# Substitutions in an antibody Fv directed at FliW

A loop arginine of the target, flagellar assembly factor FliW, meets both chains of the starting antibody Fv, forming a salt bridge with the heavy chain and a hydrogen bond with the light-chain backbone. The rest of the site mixes prolines, hydrophobic side chains and charged residues.

Target sequence: MFILRLFSPAFGEIEADESQIFSFPEGLPGFSHLKKFLLIRHRDNSPFFFLIAIDEPEIYFILIEPSRLLADYHVELSCEQQGLLHLSEETPVLSLNIVRIPPEAKEMIINLKAPVVFNLQEKIARQIILDADYPVRYPIPLSKVKEKADAGTK

Starting design: VH: QVQLVQPGAEVKKPGTSVKLSCKASGGTFSDYAMDWVRQAPGQGLEWIGEIIPIYGTANYAQKFQGRATLTVDKSTSTAYMELSSLRSEDTAVYYCAREDYYYSGTYGMDVWGQGTLLTVSS VL: DIVMTQSPDSLAMSLGERVTLNCKASQSVDYYLSWYQQKPGQSPKLLIYMASKRATGVPDRFSGSGSATDFTLTISSVQAEDVADYHCQQYHSYPKTFGQGTKLEIK

Computed backbone of the complex, before any changes:
Amino acid sequence: MFILRLFSPAFGEIEADESQIFSFPEGLPGFSHLKKFLLIRHRDNSPFFFLIAIDEPEIYFILIEPSRLLADYHVELSCEQQGLLHLSEETPVLSLNIVRIPPEAKEMIINLKAPVVFNLQEKIARQIILDADYPVRYPIPLSKVKEKADAGTK
Amino acid sequence: QVQLVQPGAEVKKPGTSVKLSCKASGGTFSDYAMDWVRQAPGQGLEWIGEIIPIYGTANYAQKFQGRATLTVDKSTSTAYMELSSLRSEDTAVYYCAREDYYYSGTYGMDVWGQGTLLTVSS
Amino acid sequence: DIVMTQSPDSLAMSLGERVTLNCKASQSVDYYLSWYQQKPGQSPKLLIYMASKRATGVPDRFSGSGSATDFTLTISSVQAEDVADYHCQQYHSYPKTFGQGTKLEIK
């Protein structure tokens, strides 16, 4: 009953369960009308995720988990931001960053200024603009991602 | 279809400030970066900085850090560049240009204003 | 800052000739390089982005190639309306930087 089926030009037919759906109360910048997204990990052990708009599945974003690649990167939310995401100390949270990976490029561009923060318990998410002076355009070699990948299922 | 409209000319004295405007029409303003580029007479292009309205962030070339201030007014779809402590070598055509950064970070400046000629002289 | 160096500074070509313009970066900019055409008295126009991709409305005679530090703009058969200054620009790292430009004229 809770299997979501949708078609995306980029991904074809997708079957996902309700636990992968997140509510974006304010959408994303430039897409404020899109309130629900499907979050899918690219592959087991991959740092990449896809965020797919449920109502317009041709619209999607590529996200990366930066934690092991960028040791100095810290997501610190204000009290207001924590409240908007319904976060407490025990709330499970996932923080991902939007990336662009052009087909020919050897480097991807990460938006470090504005991570997407997911409340994994209540299934709400927001793009948060950090107070820290992080760049919107941060290039990083794709080879660095391969060096950090865990040995596991491929 | 997006057009960037700039005033044609400004004349200022050394030591003063100027605030140049760049009005976007025919499209969404807040989904792009707005770059500022100048060209002194007979010279090449010099990048001043960019502002990304959604994030409220601006990045500047070191030469302009502390003298240039980039702002936007989303209600009027207008970007501004303020340059202080003007000198004669600031005489140039000042262009605004939009850049698609939000979802790709891979495109160049695809729409340019016609430029404002700033003349700084006594 | 990444220094972008263009060559030649200027050239004059006959109609229909193949033109090659070069741009060299002081350090790798991967594929994050664009080319602009600036006709006399006009603002720049984007020709090429990501080193090799033509912008909308740019004629097929324009092509870009290269990666890392060495880039080329080619005009396969130059036409009278191609008289312009040509600028390369890297957008890999802040600050974004332009080359000094190459002036193209017709003999």
């Amino acid at each position: 009953m809770f299997i979501l089926r949708l078609f995306s030009p980029a991904f074809g037919e997708i079957e996902a369960d309700e636990s992968q759906i997140f509510s974006f109360p304010e959408g994303l910048p430039g897409f404020s009308h899109l309130k629900k997204f499907l979050l899918i990990r690219h592959r087991d052990n991959s740092p990449f995720f896809f965020l797919i708009a449920i109502d317009e599945p041709e619209i999607y974003f590529i996200l990366i988990e930066p934690s092991r690649l960028l040791a100095d990167y810290h997501v610190e939310l204000s009290c207001e931001q924590q409240g908007l995401l319904h976060l407490s100390e025990e709330t499970p949270v996932l923080s991902l960053n939007i990336v662009r990976i052009p087909p020919e490029a050897k480097e991807m561009i990460i938006n470090l200024k504005a991570p997407v923060v997911f409340n994994l318990q209540e299934k709400i998410a927001r793009q948060i603009i950090l107070d820290a002076d992080y760049p919107v355009r941060y290039p990083i070699p794709l080879s660095k991602v391969k060096e950090k990948a865990d040995a596991g299922t491929k | 279809q997006v057009q960037l409209v700039q005033p044609g000319a400004e004349v200022k004295k050394p030591g003063t400030s100027v605030k140049l405007s760049c009005k976007a029409s025919g499209g969404t303003f807040s989904d792009y970066a707005m770059d500022w580029v100048r060209q002194a007479p007979g010279q090449g292009l010099e990048w001043i900085g960019e502002i990304i309205p959604i994030y409220g962030t601006a990045n500047y070339a070191q030469k302009f850090q502390g003298r240039a201030t980039l702002t936007v007014d989303k209600s009027t779809s207008t970007a501004y560049m303020e340059l202080s402590s003007l000198r004669s070598e600031d005489t140039a055509v000042y262009y605004c240009a939009r850049e698609d950064y939000y979802y790709s970070g891979t495109y160049g400046m695809d729409v340019w204003g016609q430029g404002t000629l700033l003349t700084v002289s006594s | 800052d990444i220094v972008m160096t263009q060559s030649p500074d200027s050239l004059a070509m006959s109609l229909g000739e193949r033109v090659t313009l070069n741009c060299k970066a002081s350090q790798s900019v991967d594929y994050y390089l664009s080319w602009y055409q600036q006709k006399p008295g006009q603002s720049p126009k984007l020709l090429i982005y990501m080193a090799s991709k033509r912008a909308t409305g740019v004629p097929d005679r324009f092509s870009g190639s290269g990666s890392a530090t060495d880039f080329t703009l080619t005009i396969s058969s130059v036409q009278a309306e191609d008289v312009a200054d040509y600028h390369c620009q890297q957008y890999h790292s802040y600050p974004k930087t332009f080359g000094q430009g190459t002036k193209l004229e017709i003999k």

All structures and binding effects in this ranked series of mutants are computed rather than measured. Numbering is sequential along each chain and follows no antibody convention.

## Light-chain H92D

With H92D, predicted binding goes down. The CDR-L3 histidine hydrogen-bonds to target E107 and rests against target P139, whereas the mutant cannot be placed reliably on FliW. Aspartate probably replaces that hydrogen bond with repulsion between two acids. The starting design is retained.

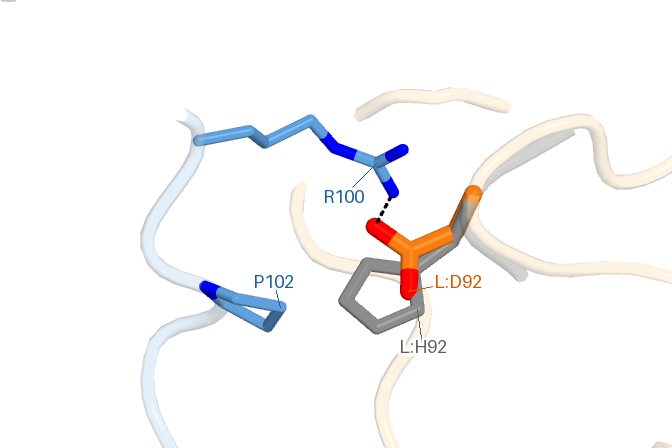
Light-chain H92D near target R100 and P102, with the old binder laid onto the new pose, the old side chain gray, the new one orange and target residues blue. Throughout, dashed lines are the polar contacts of just the one model drawn; the text follows the consensus of the predictions, so the two can differ.

## Light-chain M50D

M50D yields a gain in predicted affinity. Methionine in CDR-L2 lies against target P102; aspartate keeps this contact and adds a salt bridge to target R100, the likely source of the gain. Elsewhere, heavy-chain D31 engages target P29 and G30, while some CDR-H3 packing is lost. M50D is carried forward.

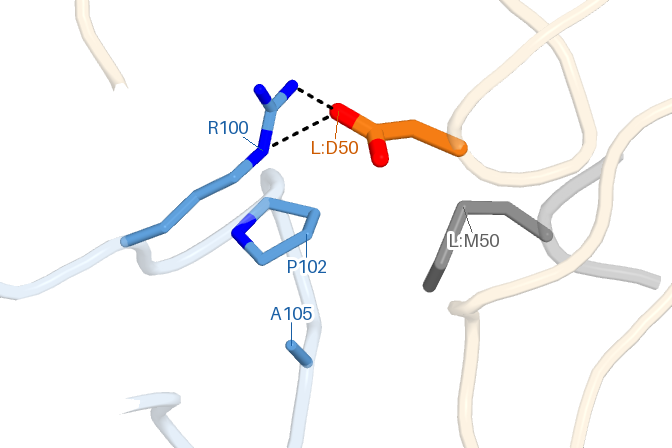
Light-chain M50D with target R100, P102 and A105.

## Heavy-chain Y102I

Y102I leaves modelled binding about level with the best design so far. The CDR-H3 tyrosine covers target P29 and F31, while isoleucine only grazes target I98. Neighbouring heavy-chain Y103 takes over the vacated contacts, which may explain why the ring is dispensable. The substitution is not kept.

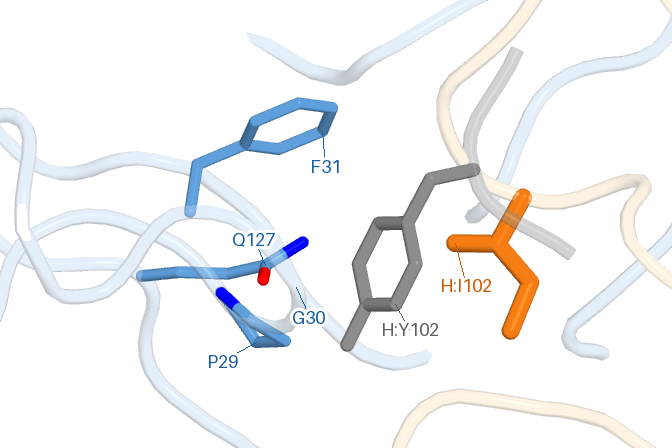
Heavy-chain Y102I with target P29, G30, F31 and Q127.

## Heavy-chain I52D

The I52D mutant is predicted to bind far worse. Isoleucine in CDR-H2 sits against target V136, and with aspartate no dependable binding arrangement emerges. Burying a carboxylate against valine would strip away its water without supplying a polar partner, a plausible cause of the loss. Isoleucine stays.

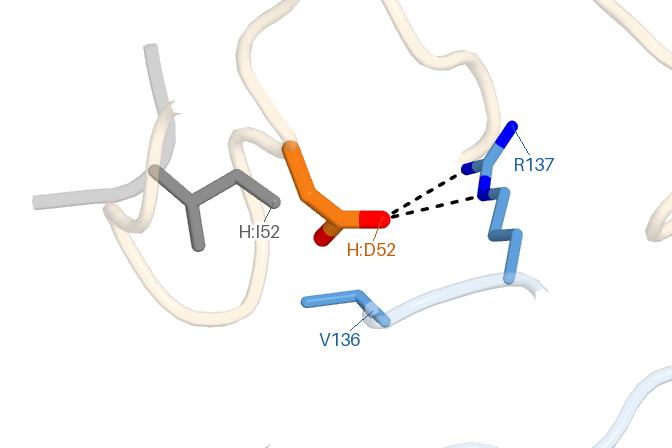
Heavy-chain I52D with target V136 and R137.

## Light-chain Y31R

With Y31R, predicted binding goes up. The CDR-L1 tyrosine contacts target E104 and A105 and hydrogen-bonds to the glutamate. Arginine preserves the packing without the hydrogen bond. Its positive charge may suit a loop bearing target E104 and E107, although no salt bridge is modelled. Y31R joins M50D in the best design so far.

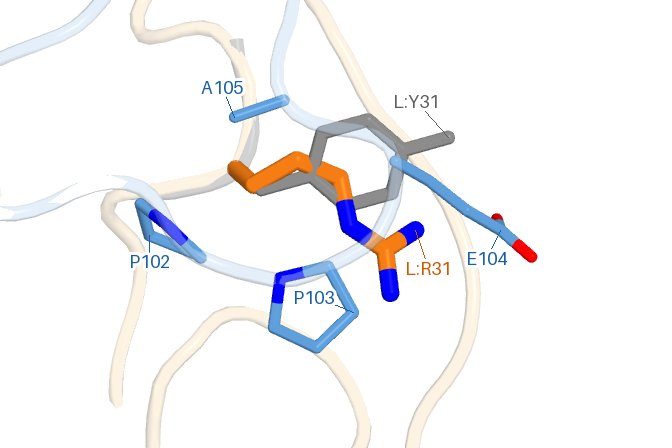
Light-chain Y31R with target P102, P103, E104 and A105.

## Heavy-chain I54W

I54W gives approximate parity in predicted affinity. Isoleucine in CDR-H2 touches target P29, whereas tryptophan spreads along target E26 through P29 and hydrogen-bonds to target Q127. Heavy-chain E50 also gains a salt bridge to target R137, while light-chain H92 loses its packing against target E107. The wider footprint brings no clear advantage, and isoleucine is retained.

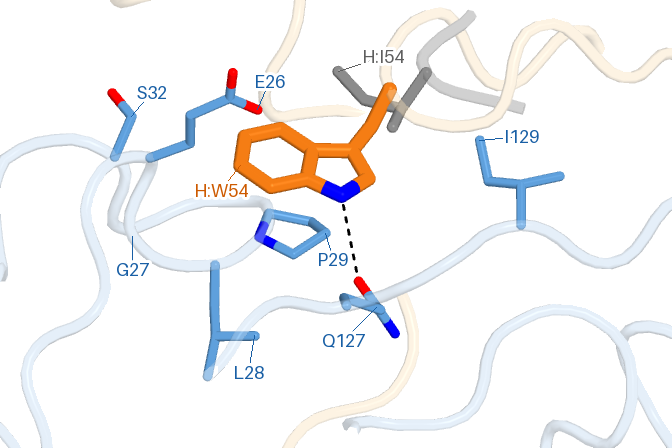
Heavy-chain I54W with target E26, G27, L28, P29, S32, Q127 and I129.

## Light-chain K96L

K96L leaves computed binding essentially flat against the best design so far. The CDR-L3 lysine has no persistent target contact, and leucine merely brushes target R137. That arginine gains a salt bridge with heavy-chain E50 but loses its hydrogen bond to the backbone of light-chain Y91, changes that may offset each other. Leucine is not adopted.

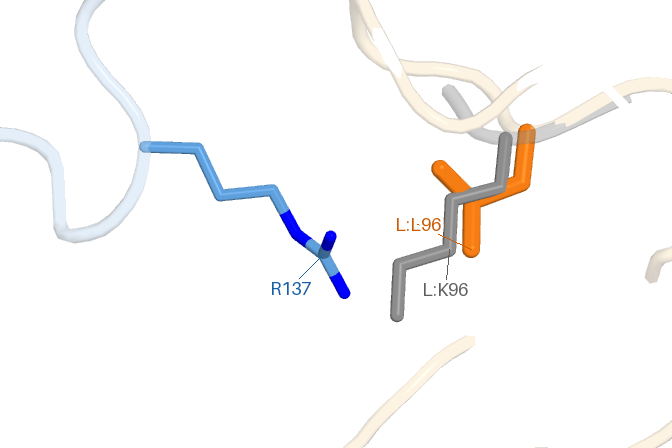
Light-chain K96L with target R137.

## Light-chain K96H

The K96H mutant probably binds worse, according to the prediction. Histidine makes marginal contact with target R137, where lysine makes no steady one. The hydrogen bond between the light-chain Y91 backbone and that arginine again disappears, as does one from light-chain Y32 to the backbone of target R100. These losses may account for the apparent decline, and histidine is set aside.

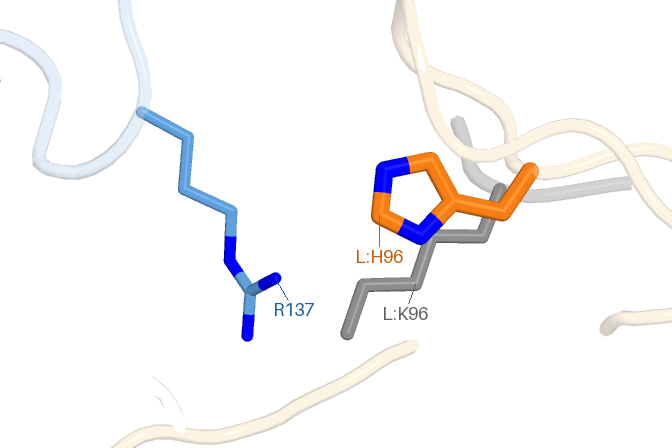
Light-chain K96H with target R137.

## Light-chain K96Y

With K96Y, predicted binding goes up slightly. Tyrosine also only skims target R137, but the other contacts remain intact. Removing the lysine's charge near an arginine cannot be the whole explanation, since leucine and histidine bring no benefit; doing so while preserving the surrounding hydrogen bonds may be what matters. K96Y is carried forward with M50D and Y31R.

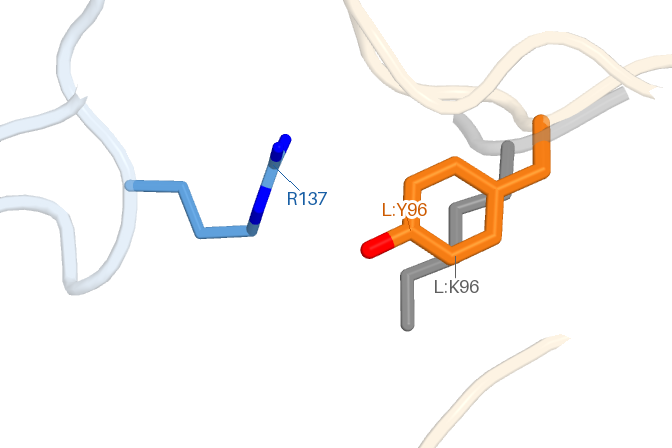
Light-chain K96Y with target R137.

## Light-chain Y32H

Y32H produces a large loss of predicted affinity. The CDR-L1 tyrosine packs against target P102 and I109 and hydrogen-bonds to the backbone of target E107. Histidine keeps only the I109 contact, suggesting that its smaller ring cannot span these partners. Packing against target A105, V136 and P139 also thins elsewhere in the interface. Tyrosine stays.

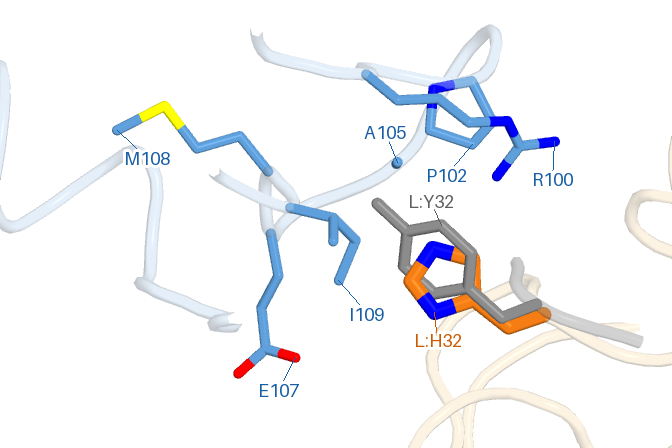
Light-chain Y32H with target R100, P102, A105, E107, M108 and I109.

## Light-chain D30E

D30E puts modelled binding far below that of the best design so far. The CDR-L1 aspartate lies against target A105 and K106 and hydrogen-bonds to the backbone of target K106 and E107, despite the latter's like charge. The mutant has no well-defined placement. An extra methylene may push the carboxylate past its backbone partners. Aspartate is retained.

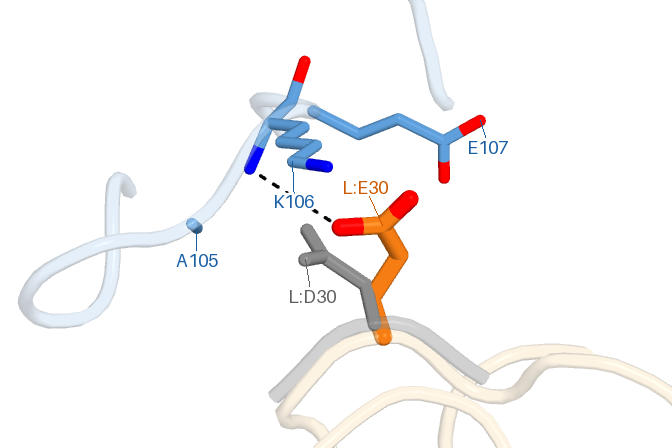
Light-chain D30E with target A105, K106 and E107.

## Light-chain D50E

The D50E mutant is expected to bind far worse. Aspartate pairs with target R100 beside target P102, but glutamate yields no trustworthy model of the complex. Charge alone is evidently insufficient, and length alone is an unlikely obstacle because methionine is accommodated here. A carboxylate at this position probably needs precise placement. The substitution is dropped.

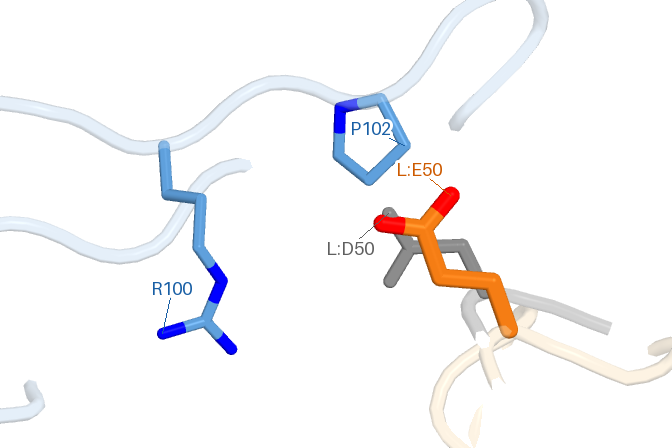
Light-chain D50E with target R100 and P102.

## Heavy-chain I52E

With I52E, predicted binding goes down sharply. Isoleucine offers target V136 a nonpolar partner, and glutamate, like aspartate, leaves the orientation of the Fv uncertain. Similar results from acids of different lengths suggest that negative charge or lost hydrophobic packing matters more than reach. Isoleucine is kept.

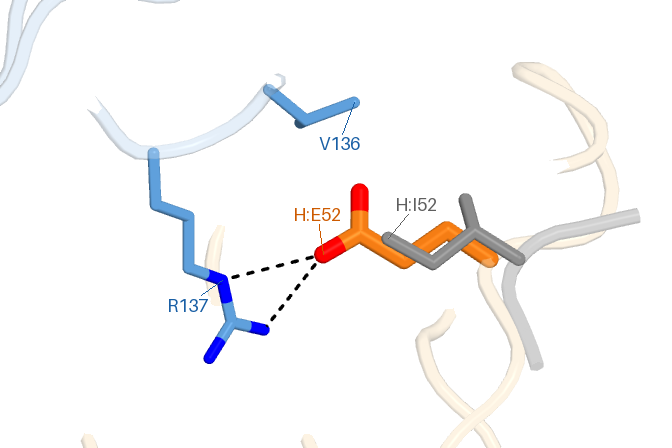
Heavy-chain I52E with target V136 and R137.

## Heavy-chain Y101K

Y101K leads to a large loss of predicted affinity. This CDR-H3 tyrosine makes no lasting target contact in the best design so far, yet the mutant cannot be positioned with confidence. The contacts do not explain the result; the ring might support the shape of its loop. Tyrosine is retained.

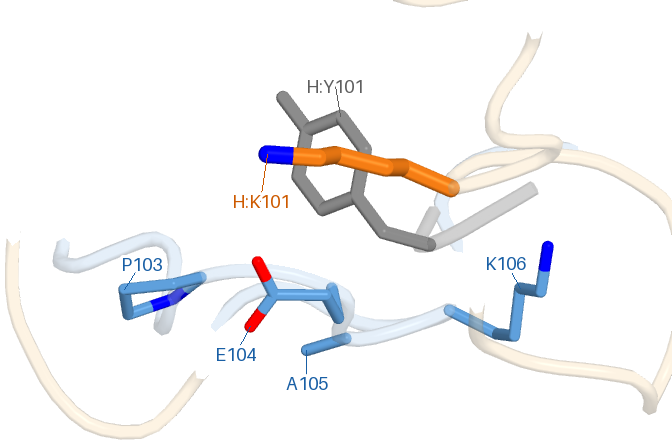
Heavy-chain Y101K with target P103, E104, A105 and K106, the old binder laid onto the new pose.

## The resulting design and its interface

The best design overall carries light-chain Y31R, M50D and K96Y with an unchanged heavy chain. It is predicted to bind far better than the start, and its interface is modelled with moderate confidence.

Final design: VH: QVQLVQPGAEVKKPGTSVKLSCKASGGTFSDYAMDWVRQAPGQGLEWIGEIIPIYGTANYAQKFQGRATLTVDKSTSTAYMELSSLRSEDTAVYYCAREDYYYSGTYGMDVWGQGTLLTVSS VL: DIVMTQSPDSLAMSLGERVTLNCKASQSVDRYLSWYQQKPGQSPKLLIYDASKRATGVPDRFSGSGSATDFTLTISSVQAEDVADYHCQQYHSYPYTFGQGTKLEIK

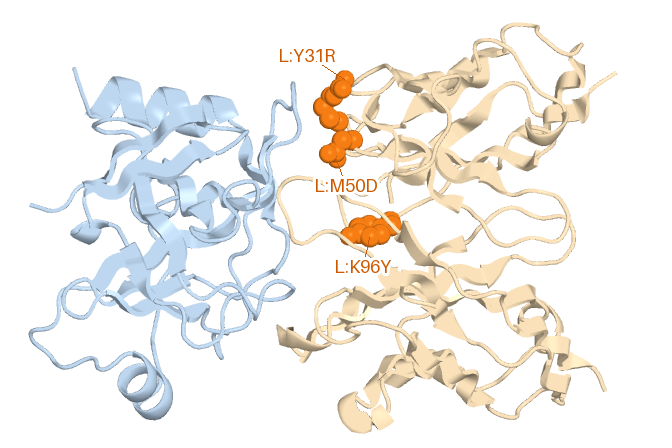
The whole final complex, with FliW pale blue, the binder pale orange and side chains that differ from the start as orange spheres.

The predictions favor a light chain closely fitted to the target segment from R100 to I109. Light-chain D50 supplies a short acid for target R100, light-chain D30 a short acid for the loop backbone, and light-chain Y32 a ring that both packs and hydrogen-bonds. Arginine is preferred over tyrosine at light-chain position 31, beside target E104, and histidine over aspartate at light-chain position 92, facing target E107. Near target R137, which light-chain Y91 and Y94 engage, tyrosine at light-chain position 96 adds a small benefit.

On the heavy chain, the predictions favor hydrophobic I52 against target V136 and retention of Y101. Heavy-chain Y55 also packs broadly around that valine, although no mutant tests it. Heavy-chain positions 54 and 102 accept tryptophan and isoleucine, respectively, without clear gain. The substitutions to avoid are acids at heavy-chain 52, lysine at heavy-chain 101, aspartate at light-chain 92, histidine at light-chain 32, and the seemingly conservative lengthening of aspartate to glutamate at light-chain 30 or 50.